A surface that mixes glutamates with nonpolar side chains poses a chemical problem: a binder must cover the greasy parts without stranding charges away from water. The target here, a chitin-binding type-2 domain-containing protein from Aspergillus, presents such a surface, mostly on helices, to a nanobody. All structures and binding effects described here are inferred by computation, not observed in experiments.

Target sequence: MPGSAQPIMGLTASPGHADATTNFQSQNDRSGGCTQPPPNNCDFYKQCLESRYHCGPSGYPIGFGQTFCEKSLVWRSKMSTSGQEWITKTMLCLQEELVPFANGSESQTCSELKQYALGTHAECYVRSGVCTLPIEDWGKILEIVGPALISAPENFKSAFETAGDCLKLYFWLLGKVFHGSTSSLD

Starting nanobody: QLQLVESGGGLVQPGGSLRLSCEASGFRVEYYYVGWYRQAPGKQRELVAYITRDGSTNYADSVKGRFTISRDNAKNTVYLQMNSLRPEDTAIYYCAKIFSWRGEISAFYWGKGTPVTVSS

Numbering is sequential along each chain and follows no antibody scheme.

## Variant 1: Phe108Val

In the binder's CDR3, Phe108 rests against target Glu123, Val126, Ala159 and Thr162. The Phe108Val variant is predicted to bind less favorably than the starting design and is set aside.

Valine keeps the backbone hydrogen bond to target Thr162 and adds one to Ser158, but packs only against Glu123. The extra bond apparently cannot repay the lost nonpolar contact.

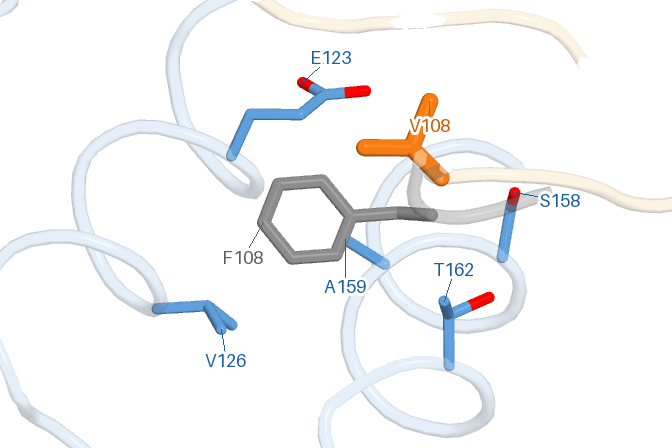
Phe108Val, with the old side chain gray, the new one orange, and target Glu123, Val126, Ser158, Ala159 and Thr162 blue. Throughout, dashed lines are the polar contacts of just the one model drawn; only those that persist from model to model count as bonds in the text.

## Variant 2: Tyr31Leu

Tyr31 in CDR1 touches target Glu112 and hydrogen-bonds to it. Compared with the starting design, Tyr31Leu is predicted to bind better, and it is carried forward.

Leucine keeps the packing without the hydrogen bond. Meanwhile, binder Arg28 gains a salt bridge to target Glu112, and binder Phe99 reaches target Arg127. The smaller side chain may give Arg28 access to the carboxylate.

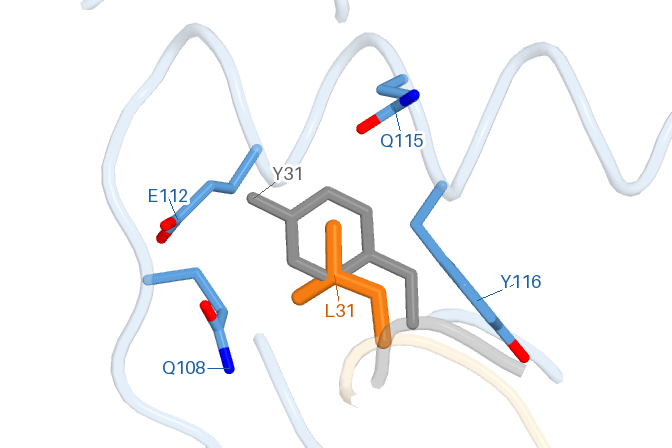
Tyr31Leu beside target Glu112, Gln115 and Tyr116.

## Variant 3: Arg102Asn

Arg102 in CDR3 forms a salt bridge with target Glu96. Arg102Asn appears highly detrimental to modelled binding and is dropped.

The variant cannot be placed reliably on the target. Asparagine is short and neutral, so loss of the charge pair is the likely cause.

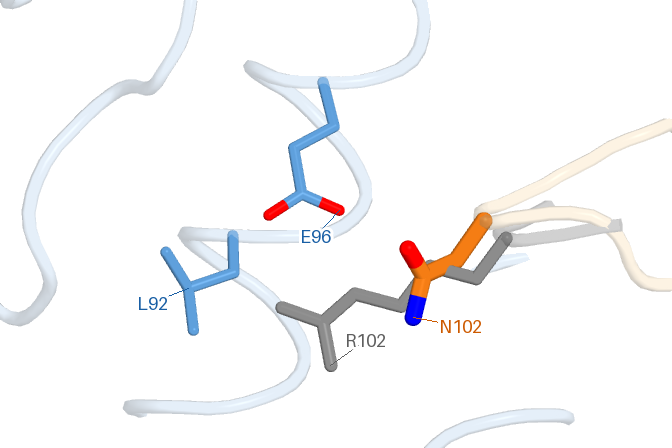
Arg102Asn, overlaid on the earlier pose, near target Leu92 and Glu96.

## Variant 4: Tyr32Phe

Tyr32 in CDR1 leans on target Tyr116 and hydrogen-bonds to the backbone of Gln115. Where Tyr32Phe is made, predicted affinity climbs, and the edit joins Tyr31Leu in the best design so far.

The ring now lies against target Gln115, Tyr116 and Gly119, and binder Arg28 and Leu31 also reach Gln115, though some contacts elsewhere are lost. Without its hydroxyl, the ring probably settles better on the helix, where glycine leaves room.

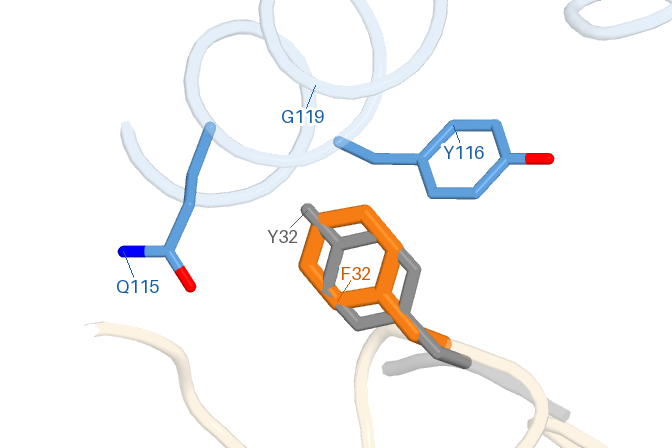
Tyr32Phe beside target Gln115, Tyr116 and Gly119.

## Variant 5: Glu104Phe

Glu104 in CDR3 holds target Arg127 through a salt bridge and a backbone hydrogen bond. The Glu104Phe variant's modelled grip is far looser than before, so glutamate stays.

No dependable bound structure emerges. A phenyl ring can stack on arginine, but here it seems a poor substitute for an opposite charge.

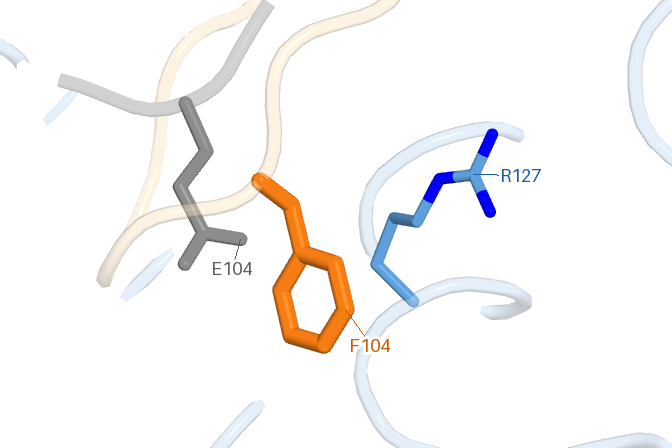
Glu104Phe beside target Arg127.

## Variant 6: Trp101Asn

Trp101 in CDR3 contacts target Cys93, Glu97 and Arg127, and hydrogen-bonds to Glu96 and, through its backbone, to Arg127. The Trp101Asn variant is predicted to bind far less favorably than the best design so far.

Its placement is uncertain. Asparagine can still donate a hydrogen bond, but probably lacks the reach and broad face needed to span these helices.

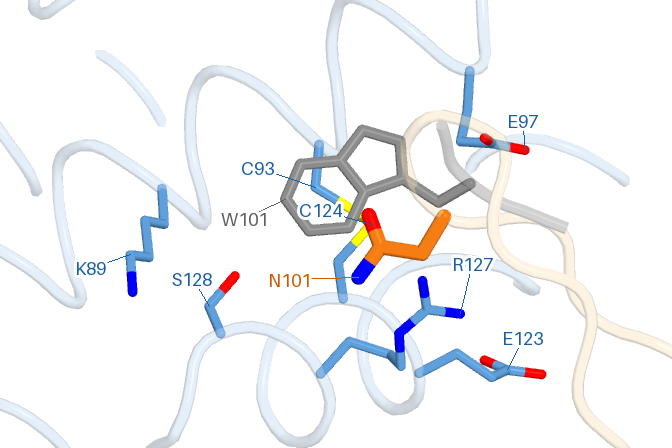
Trp101Asn, overlaid on the earlier pose, near target Cys93, Glu97 and Arg127.

## Variant 7: Arg53Phe

Arg53 in CDR2 lies against target Phe101, Glu106 and Tyr116, forming a salt bridge with the loop residue Glu106 and a hydrogen bond with Tyr116. Against the best design so far, Arg53Phe is computed to be far worse.

The model finds no convincing arrangement. Phenylalanine might suit the aromatic neighbors, but it can supply neither polar interaction.

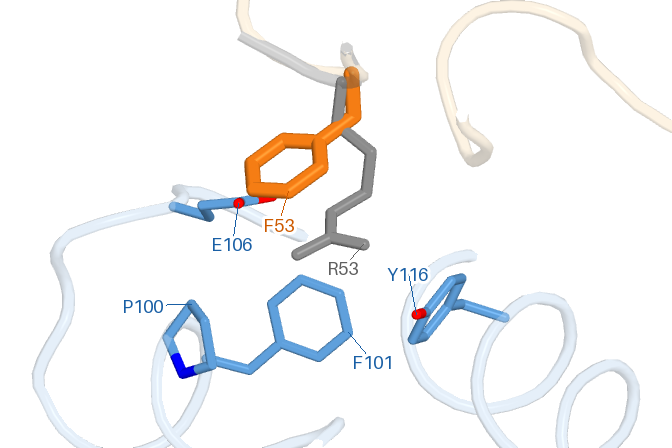
Arg53Phe, overlaid on the earlier pose, near target Phe101, Glu106 and Tyr116.

## Variant 8: Arg53Ile

Arg53Ile puts a branched aliphatic chain where the same arginine meets target Phe101, Glu106 and Tyr116. The edit appears strongly detrimental to predicted binding and is discarded.

The new contacts are unresolved. Since a smaller nonpolar residue also fares badly, ring bulk alone is unlikely to explain the previous result.

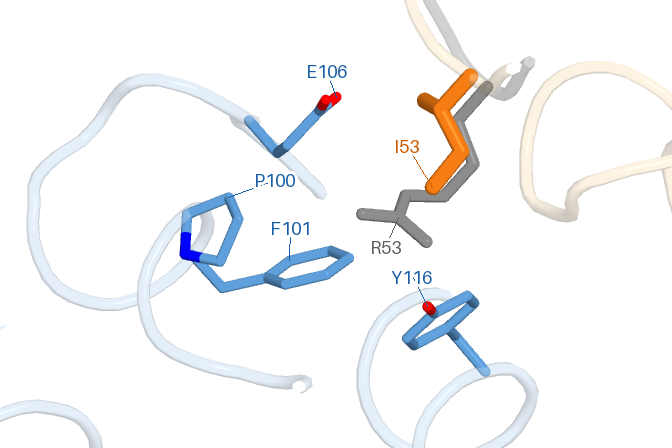
Arg53Ile beside target Pro100, Phe101, Glu106 and Tyr116.

## Variant 9: Arg28Tyr

Arg28 in CDR1 now pairs with target Glu112 and makes a backbone hydrogen bond to Gln115. With Arg28Tyr, expected affinity falls sharply, so arginine is retained.

The complex is too uncertain to read, but tyrosine cannot form a salt bridge. This supports the idea that the bridge contributes to the benefit of Tyr31Leu.

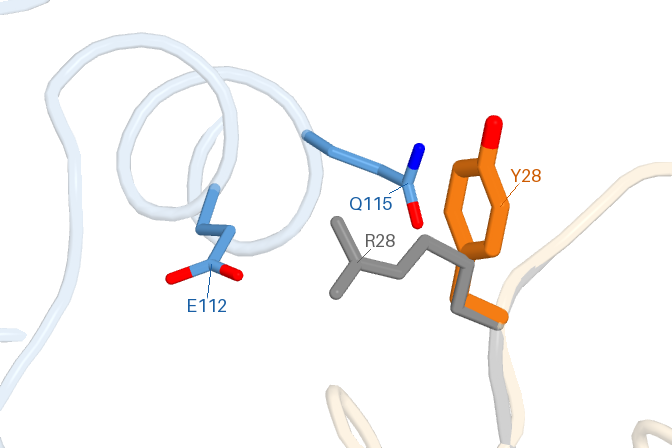
Arg28Tyr, overlaid on the earlier pose, near target Glu112 and Gln115.

## Variant 10: Tyr109Phe

Tyr109 in CDR3 touches target Glu123, Asn155 and Ser158 and hydrogen-bonds to the backbone of Asn155. The Tyr109Phe variant's predicted grip is about as tight as before, and the edit is not adopted.

Phenylalanine keeps only the Ser158 contact, but binder Leu2 and Lys97 pick up target Asn155. These gains may offset the missing hydroxyl.

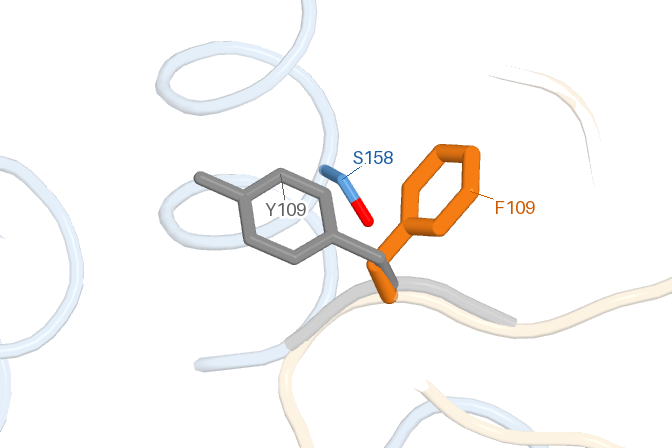
Tyr109Phe near target Ser158, with the old binder overlaid on the new pose.

## Variant 11: Leu31Phe

Leu31 in CDR1 sits against target Glu112 and Gln115. The Leu31Phe variant is computed to bind less favorably than the best design so far.

Phenylalanine touches only Glu112, and binder Arg28 loses its salt bridge to that residue. As with the original tyrosine, a ring here seems to obstruct the charge pair.

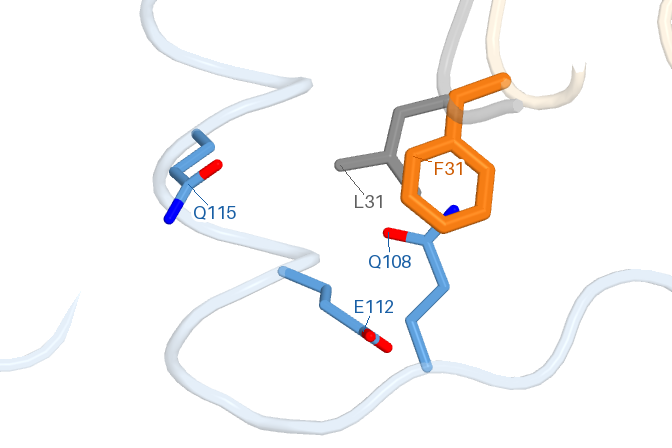
Leu31Phe beside target Gln108, Glu112 and Gln115.

## Variant 12: Arg53His

Arg53His places an imidazole where the binder's arginine bonds to target Glu106 and Tyr116. Relative to the best design so far, the prediction is much worse.

No trustworthy geometry results. Histidine is polar, but it is shorter and mostly uncharged at neutral pH, so it probably cannot maintain the salt bridge.

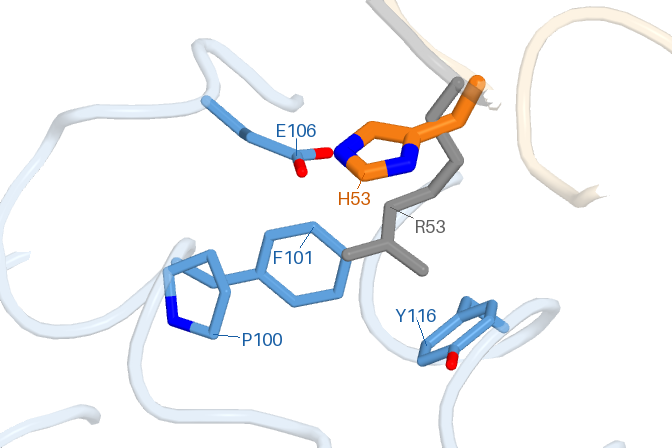
Arg53His, overlaid on the earlier pose, near target Phe101, Glu106 and Tyr116.

## Variant 13: Arg53Tyr

Arg53Tyr offers both a ring and a hydroxyl to the arginine's partners, target Phe101, Glu106 and Tyr116. It appears very harmful to modelled binding, and arginine remains.

The binding mode is again unclear. Packing and hydrogen-bonding ability together seem insufficient without a long, positive side chain.

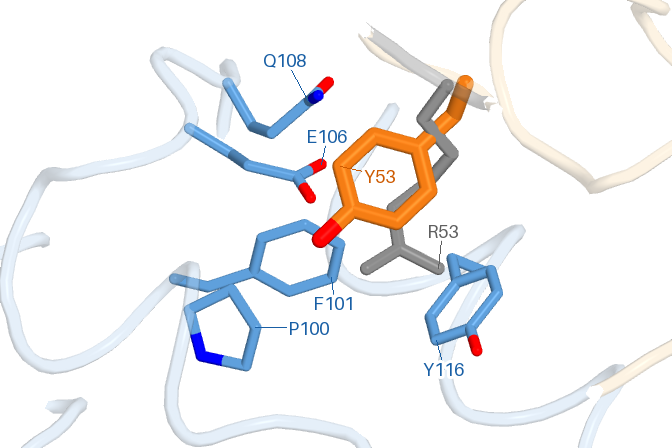
Arg53Tyr, overlaid on the earlier pose, near target Phe101, Glu106 and Tyr116.

## Variant 14: Phe108Leu

Binder Phe108 now covers target Glu123, Val126, Arg127, Ala159 and Thr162. Where Phe108Leu is made, computed affinity drops steeply, so the ring is kept.

Leucine's contacts cannot be assigned. Both aliphatic replacements suggest that this patch prefers a broad, flat ring, though the contacts do not explain why leucine costs more than valine.

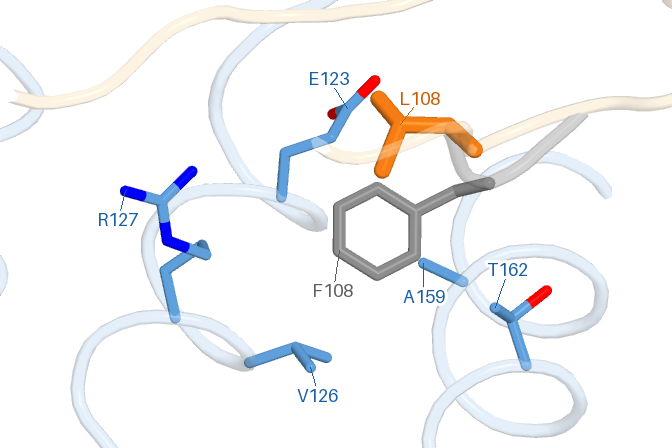
Phe108Leu, overlaid on the earlier pose, near target Glu123, Val126, Arg127, Ala159 and Thr162.

## Variant 15: Glu30Lys

Glu30 in CDR1 has no lasting contact with the target. The Glu30Lys variant's predicted grip is tighter than before, and the edit is carried forward with Tyr31Leu and Tyr32Phe.

Lysine only grazes target Glu112, so direct contacts explain little. Longer-range electrostatics is a plausible reason, since reversing the charge near an acidic surface can turn repulsion into attraction.

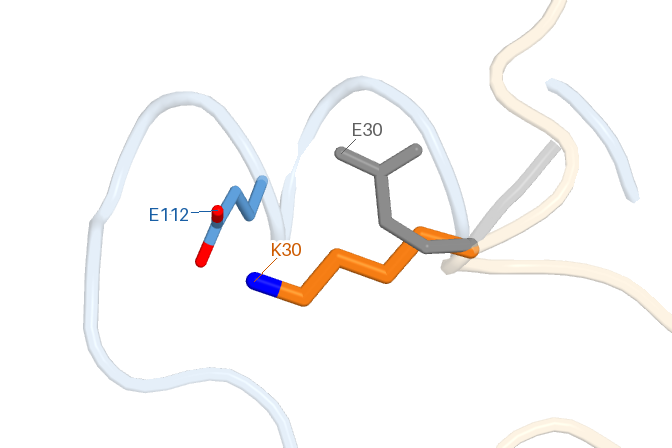
Glu30Lys near target Glu112.

## Variant 16: Trp101Arg

Binder Trp101 now rests on target Lys89, Cys93 and Arg127 while hydrogen-bonding to Glu96. The Trp101Arg variant is expected to bind much less favorably than the best design so far.

Arginine gains a salt bridge to Glu96 but packs only against Cys93. As with asparagine, losing the indole surface is the likely cost, and target Lys89 and Arg127 may also repel the new charge.

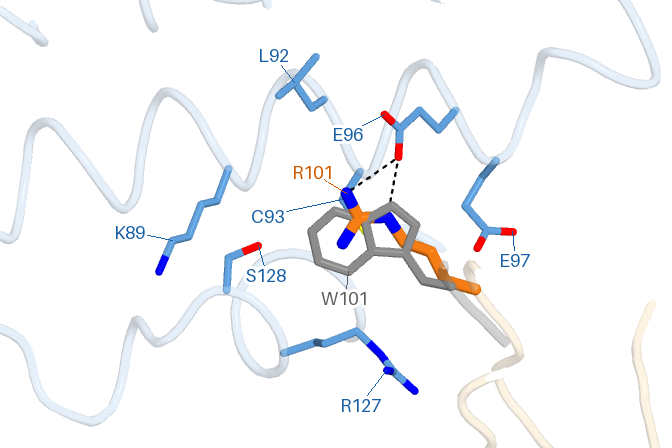
Trp101Arg among target Lys89, Cys93, Glu96 and Arg127.

## Variant 17: Leu31Tyr

Leu31Tyr restores the starting residue where the binder's leucine touches target Glu112 and Gln115. Set against the best design so far, it is predicted to be far worse.

Tyrosine keeps both contacts and regains its hydrogen bond to Glu112, but binder Arg28 loses its salt bridge, and binder Arg53 and Trp101 shed some packing. The hydrogen bond seems to displace a more valuable interaction.

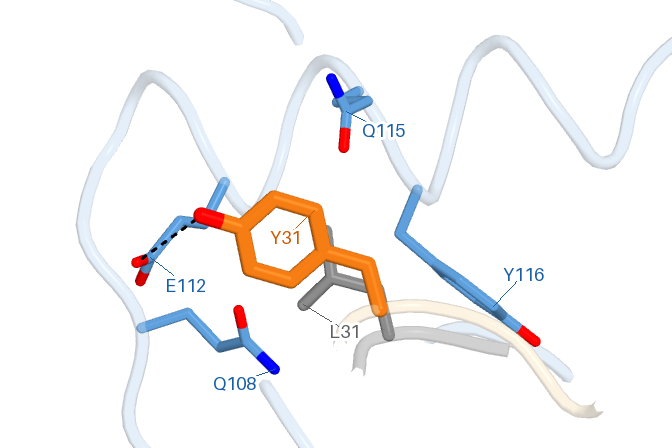
Leu31Tyr beside target Glu112, Gln115 and Tyr116.

## What the predictions favor

The best design overall combines Glu30Lys, Tyr31Leu and Tyr32Phe. It is predicted to bind far better than the start, with a confidently modelled interface.

Final sequence: QLQLVESGGGLVQPGGSLRLSCEASGFRVKLFYVGWYRQAPGKQRELVAYITRDGSTNYADSVKGRFTISRDNAKNTVYLQMNSLRPEDTAIYYCAKIFSWRGEISAFYWGKGTPVTVSS

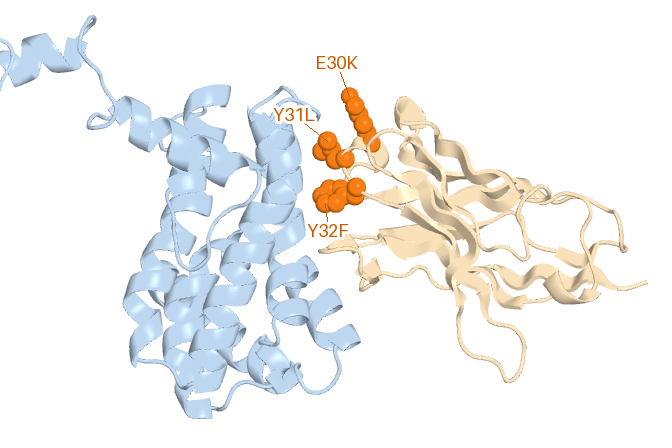
The final complex, with the target pale blue, the binder pale orange and the side chains that differ from the start as orange spheres.

The predictions favor charges matched to their local partners: binder Arg28, Arg53 and Arg102 facing target Glu112, Glu106 and Glu96, respectively, and binder Glu104 facing target Arg127. They also favor large aromatics at binder positions 101 and 108. Binder Phe99, which packs between helices, and Lys97, which pairs with target Glu123, belong to the interface too, although no variant tests them.

In CDR1, the preference is for lysine at 30, a compact leucine at 31 and a ring without a hydroxyl at 32, while position 109 in CDR3 accepts tyrosine or phenylalanine. The edits to avoid are those that neutralize a paired charge, remove the rings at 101 or 108, or put an aromatic at 31, where it appears to cost Arg28 its salt bridge.